# Tuning a nanobody against a bacterial truncated hemoglobin

The target, a bacterial group 1 truncated hemoglobin: MSKLFEKIGGRDAVNAAVDVFYNRVLADTRIKHFFEGIDMAAQRRKQIMFLTYAFGGPNTYDGKGMREAHEALVAQGLSDEHFDAVVENLGATLQELGVADELIQEAAAIAESTRLDVLLK

The starting binder, a nanobody (VHH): QVQLQESGGGLVQAGGSLRLSCTTSGFTSGFFAMSWFRQAPGEEREFVGAISYSGSSTDYADSVKGRFTISRDNAKNTFYLQMNSLKTEDTAVYYCARSYLFNDPRGDDVWGQGTQVTVSS

Predicted structure:
């Protein structure tokens, strides 16, 4: 468990953030169509996993799994602009929850580290 | 503390060009969208344009489209506004702003002090 995960609030912070983050991305016209779907429970689980990783949580990074999970989305046009929008919404979510700017930037850097795998580059 | 500093303003003849710079300091990350605003005497502050944190998306006010270009150099923590074909109505104090959200004032959280641009006929 990293210092970031502890400082940002751990599992409780992930639980507080997941619905805020999901609502924000569903309101963002640039990206909402990548998050809309009939299996909302599966989408929520994906957001929990993403937030846990970005917060420095105990899960391990799986680059191959990340690439496989995004193949269909990239075929549908997922690109750098959409990735940017997701990271921006992560930052806005943490700001709304009162997370200190330095911790937001650490979480954003972890999320940024996944760009090449998410976009199949 | 996060700080923004504009520079590059001055007096220029109509039809001329200026390049404004905005340098960020106070932390090591550039995971923010950035915006330019301007305010003429006696007027409300007006949106000029915005750029996403990676630079993959830009947006401009209709009044400046085709004349102004926003760019960023994240390695230097610097953002630019290239202003071409300047008109007297472009006279204003120009501000840069940091935002957690691209092209959404709800995300604006840090503002620069401003730099004066004066366009003479």

The site was mostly helical and rich in acidic residues. In the binder's CDR1, F31 lay against target A108, A109 and E112, while S29 and F32 met target Q105. In CDR2, S52, S54 and S56 hydrogen-bonded to target D84, and Y53 to target E112 and R115. In CDR3, R98 paired with target D101, Y100 and L101 lay around target A92, and F102 rested on target R30.

Residues are numbered sequentially along each chain, not by an antibody scheme. All structures and outcomes here were predicted computationally, and none was checked by experiment. Each candidate was made from, and compared with, the best design so far, called the parent sequence.

## Candidate 1: F31L + F32S

F31L + F32S was predicted to be very harmful. The binder's phenylalanines had covered the target helix from Q105 to E112, and without them the nanobody could not be placed reliably. Lost aromatic surface was a plausible cause, though the two mutations could not be judged separately.

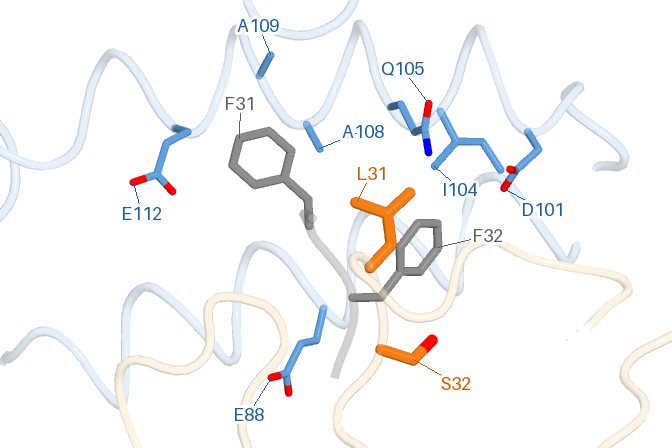
F31L + F32S near target Q105, A108, A109 and E112, with old side chains gray, new ones orange and target residues blue. Each close-up shows one of several predicted models, with close polar atoms joined by dashes; the text follows the consensus of the predictions, so the two can differ.

## Candidate 2: Y53W + R98G

With Y53W + R98G, the nanobody was predicted to bind far more weakly. Binder Y53 had sat against target D84 and V87 while bonding to E112 and R115, and binder R98 had formed a salt bridge with target D101. No trustworthy complex emerged. The missing hydroxyl, the larger ring or the lost charge could each have contributed.

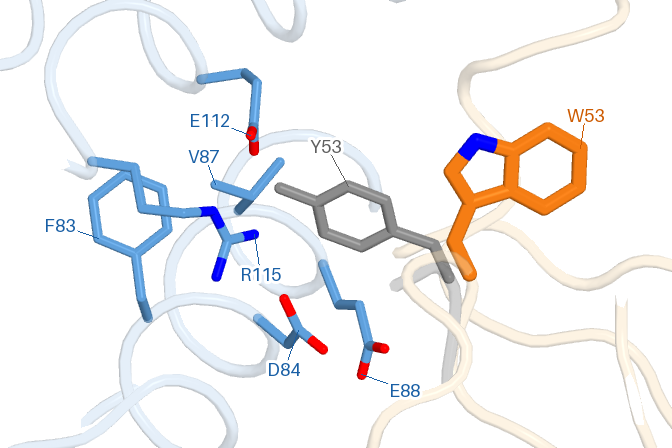
Y53W overlaid on the parent's pose, with target D84, V87, E112 and R115.

## Candidate 3: G55R

G55R was predicted to be harmless, but brought no gain and was not kept. Binder G55 had only grazed target D84, and the arginine found no lasting partner despite the acidic surface nearby.

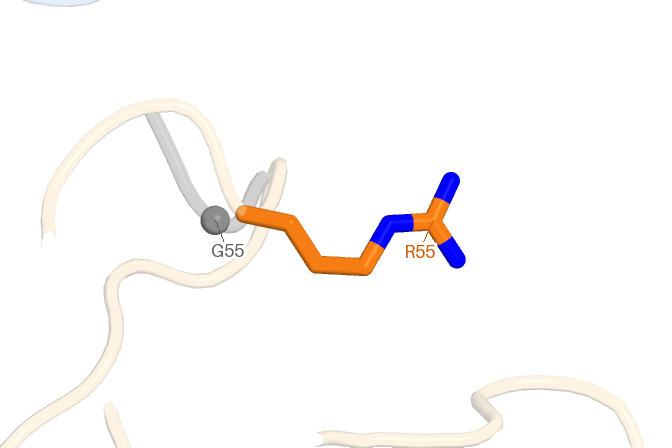
G55R, with no target residue close enough to be drawn.

## Candidate 4: Y53H

On its own, Y53H was predicted to be very harmful, and it left the binding arrangement uncertain. Histidine is aromatic and can form hydrogen bonds, but it is shorter than tyrosine. It probably could not both cover target V87 and reach E112 and R115.

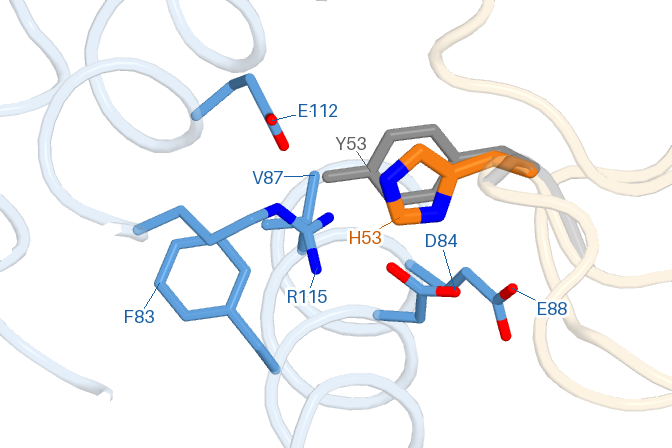
Y53H overlaid on the parent's pose, with target D84, V87, E112 and R115.

## Candidate 5: F32Y + S56G

The F32Y + S56G candidate was predicted to bind more weakly. One mutation added a hydroxyl to the ring touching target Q105, and the other removed a serine that touched target D80 and bonded to D84. Without a dependable model of the complex, the cause remained open.

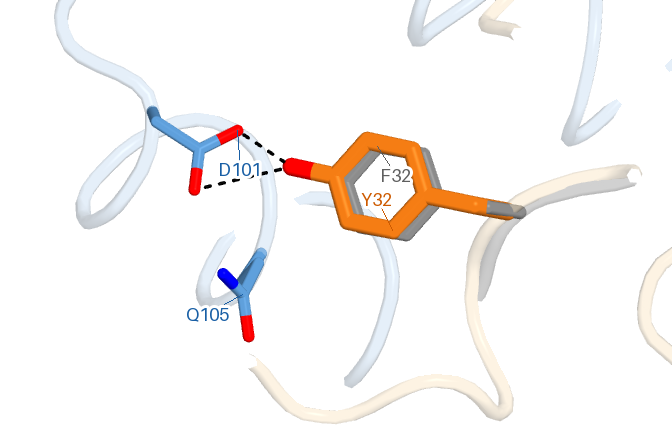
F32Y beside target D101 and Q105.

## Candidate 6: L101Q

L101Q was predicted to be helpful and entered the parent sequence. The binder's leucine had rested against target N89 and A92, whereas glutamine hydrogen-bonded to target R24 and N89. An amide, able to donate and accept hydrogen bonds, apparently suited this polar patch better. Binder R106 also gained a salt bridge with target E96, although it came close to the like charge of target R24.

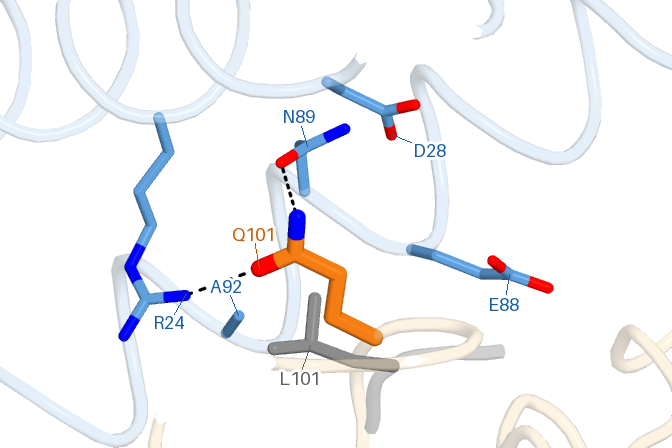
L101Q among target R24, D28, E88, N89 and A92.

## Candidate 7: Y53F + Y100R

Much weaker binding was predicted for Y53F + Y100R. Phenylalanine lacked the hydroxyl suited to bonding with target E112 and R115. Arginine replaced a ring that had spread over target G91, A92, Q95 and I104 and a hydrogen bond to D101. The binder found no convincing placement, and either mutation might have been responsible.

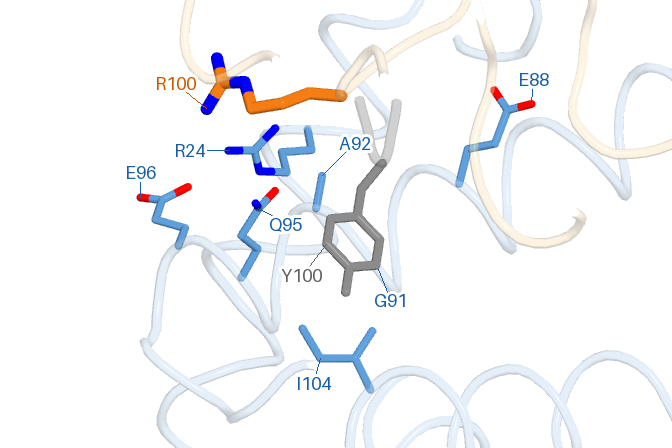
Y100R with target G91, A92, Q95 and I104.

## Candidate 8: S52H

S52H was predicted to be highly harmful. The binder's serine had hydrogen-bonded to target D84, and a ring may have been too bulky for that close approach. The modelled complex was too uncertain to show what histidine did instead.

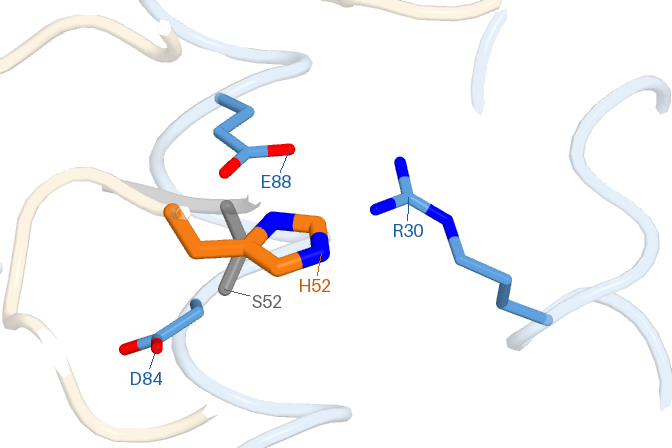
S52H near target R30, D84 and E88.

## Candidate 9: F102A

The F102A candidate was predicted to bind far more tightly and became the parent sequence, retaining L101Q. Binder F102 had leaned on target R30 and made a backbone hydrogen bond to target E88, while alanine merely brushed E88. Elsewhere, binder F27 settled against target D101 and Q105, binder S29 gained packing against Q105, and binder Y53 lost its packing against E88.

Removing the ring may have let the nanobody seat itself better, but the local contacts did not explain so large a gain.

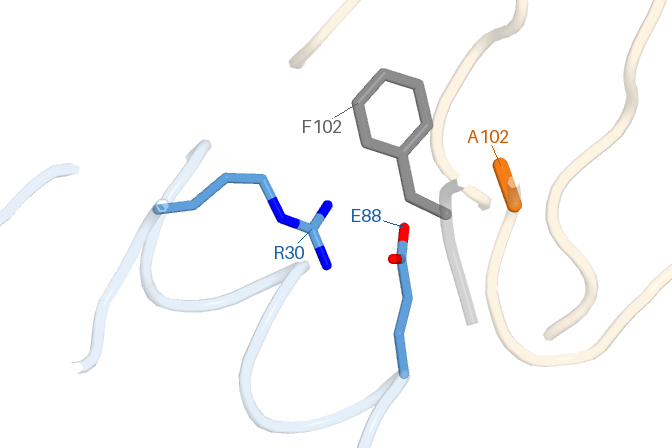
F102A beside target R30 and E88.

## Candidate 10: Y100S + Q101R

Together, Y100S + Q101R were predicted to be very harmful. Serine only skimmed the target, giving up the tyrosine's broad packing and its hydrogen bonds to target D101 and Q105. Binder Q101 had bonded to target R24, D28 and N89, but arginine instead put a positive charge beside R24. The whole binder shifted. Both lost packing and repulsion were plausible causes.

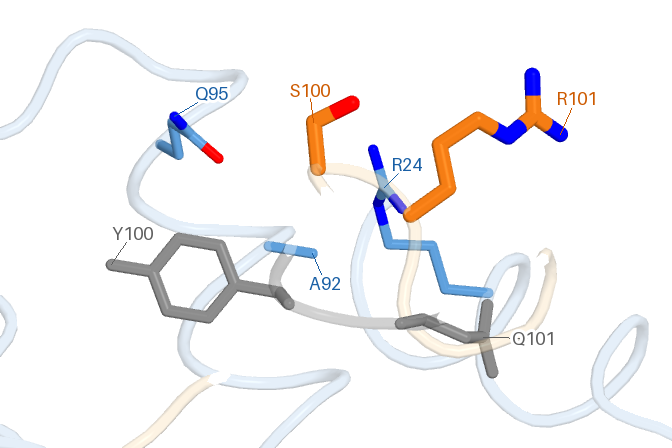
Y100S + Q101R near target R24, A92 and Q95, with the parent overlaid on the new pose.

## Candidate 11: F31S + S54T

F31S + S54T gave a nanobody predicted to bind far more weakly. Binder S31 still touched target Q105, but no longer covered A108, A109 and E112. Binder T54 preserved the hydrogen bond to target D84. This pattern made the missing ring the likelier cause, although neither mutation was tried alone.

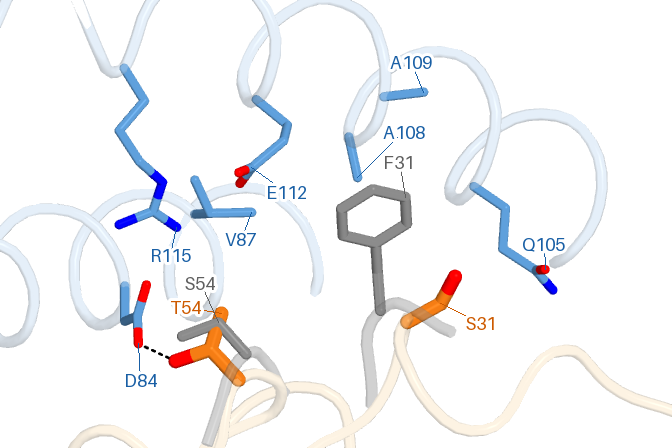
F31S + S54T with target D84, Q105, A108, A109 and E112.

## Candidate 12: S29F

S29F was predicted to be harmful. The binder's serine had touched and hydrogen-bonded to target Q105, whereas phenylalanine made no consistent contact. Binder F27 also left the target, and binder R106 lost its salt bridge with target E96. A new backbone hydrogen bond from binder A102 to target E88 apparently did not compensate.

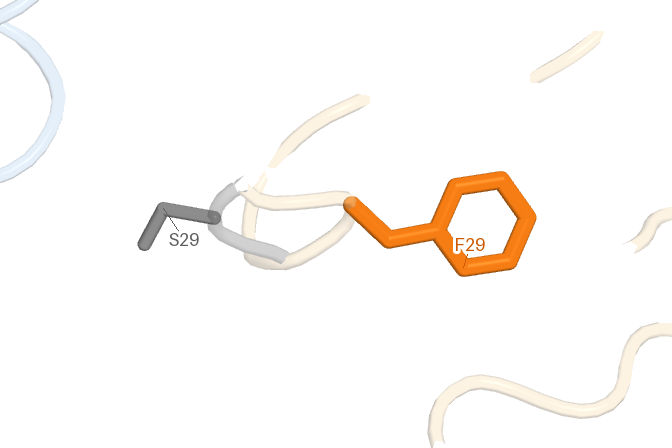
S29F with the parent overlaid on the new pose and no target residue close enough to be drawn.

## Candidate 13: S56H

Predicted binding was essentially unchanged by S56H, so the parent sequence stayed. Histidine still lay against target D80 but lost the serine's hydrogen bonds to D84 and the D80 backbone. Binder F27's contacts and the bond from binder S29 to target Q105 also disappeared, suggesting that these interactions were dispensable.

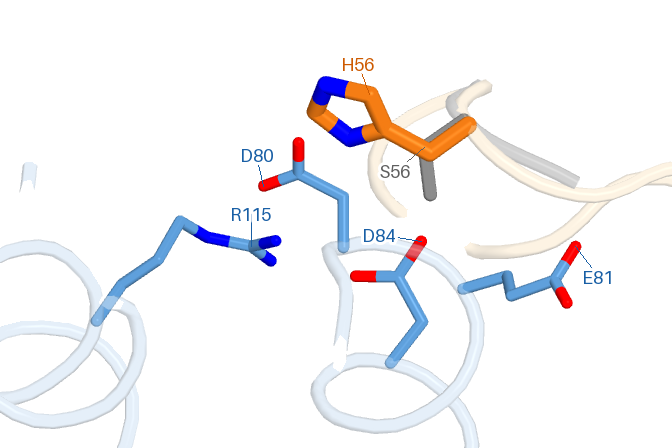
S56H among target D80, E81, D84 and R115.

## Candidate 14: S52Y

For S52Y, the prediction was much weaker binding. Tyrosine touched target R30 and D84 and hydrogen-bonded to R30, but the serine's bond to D84 was gone. Taken with S52H, this suggested that binder position 52 needed a small donor directed at D84, for which a ring's added contacts were no substitute.

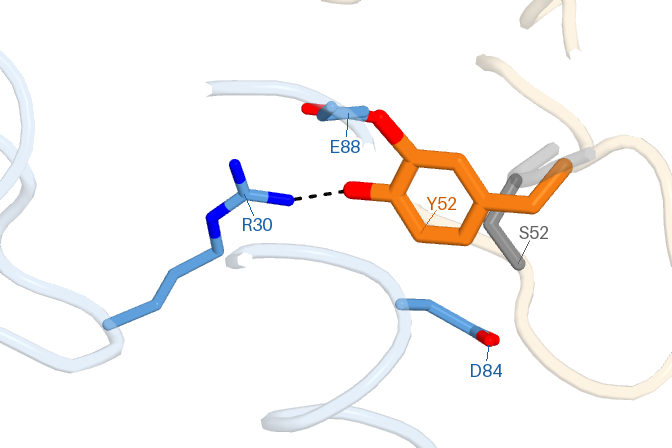
S52Y near target R30, D84 and E88.

## Candidate 15: S29F + D108P

S29F + D108P was predicted to be helpful, and both mutations were kept. Binder F29 again gave up the serine's contact with target Q105, and binder position 108 had no stable target contact before or after. Elsewhere in CDR3, however, N103 gained hydrogen bonds to target D28 and R30, and A102 gained a backbone bond to target E88. Binder F27's contacts were lost, as was the bond from binder S56 to the target D80 backbone.

Because S29F alone had been predicted to harm the same parent sequence, the benefit could be assigned to D108P, at least alongside F29. Proline restricts the backbone and may have favored a CDR3 shape that brought N103 to the target.

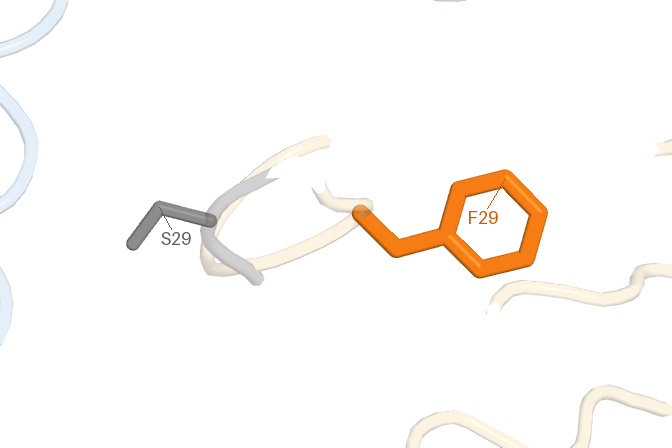
S29F in this candidate, with the parent overlaid on the new pose and no target residue close enough to be drawn.

## What the target wants from a binder

The best design carried S29F + L101Q + F102A + D108P. It was predicted to bind far more tightly than the start, with a confidently modelled interface.

Its sequence: QVQLQESGGGLVQAGGSLRLSCTTSGFTFGFFAMSWFRQAPGEEREFVGAISYSGSSTDYADSVKGRFTISRDNAKNTFYLQMNSLKTEDTAVYYCARSYQANDPRGPDVWGQGTQVTVSS

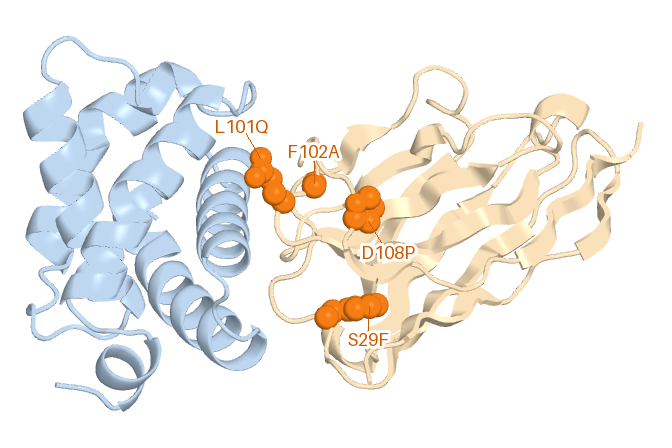
The whole final complex, with the target pale blue, the binder pale orange and side chains that differ from the start as orange spheres.

The predictions favored aromatic binder residues lying across the target's helices: F31 over A108 and A109, Y53 over V87 with hydrogen bonds to E112 and R115, and Y100 over G91, A92 and I104. Of these, only Y53 was mutated alone.

Around those rings, they favored well-matched polar groups. Target D84 was served by the small hydroxyl side chains of binder S52 and S54, while binder positions 55 and 56 tolerated larger residues. Binder R98 paired with target D101, binder Q101 and D104 with target R24, and binder N103 with target D28 and R30. CDR3 also fared better with a small residue at 102 and, alongside F29, a proline at 108.

The predictions argued against replacing the binder's central aromatics or putting rings at positions 52 and 102. Less certainly, they also disfavored a positive charge at binder position 101, facing target R24.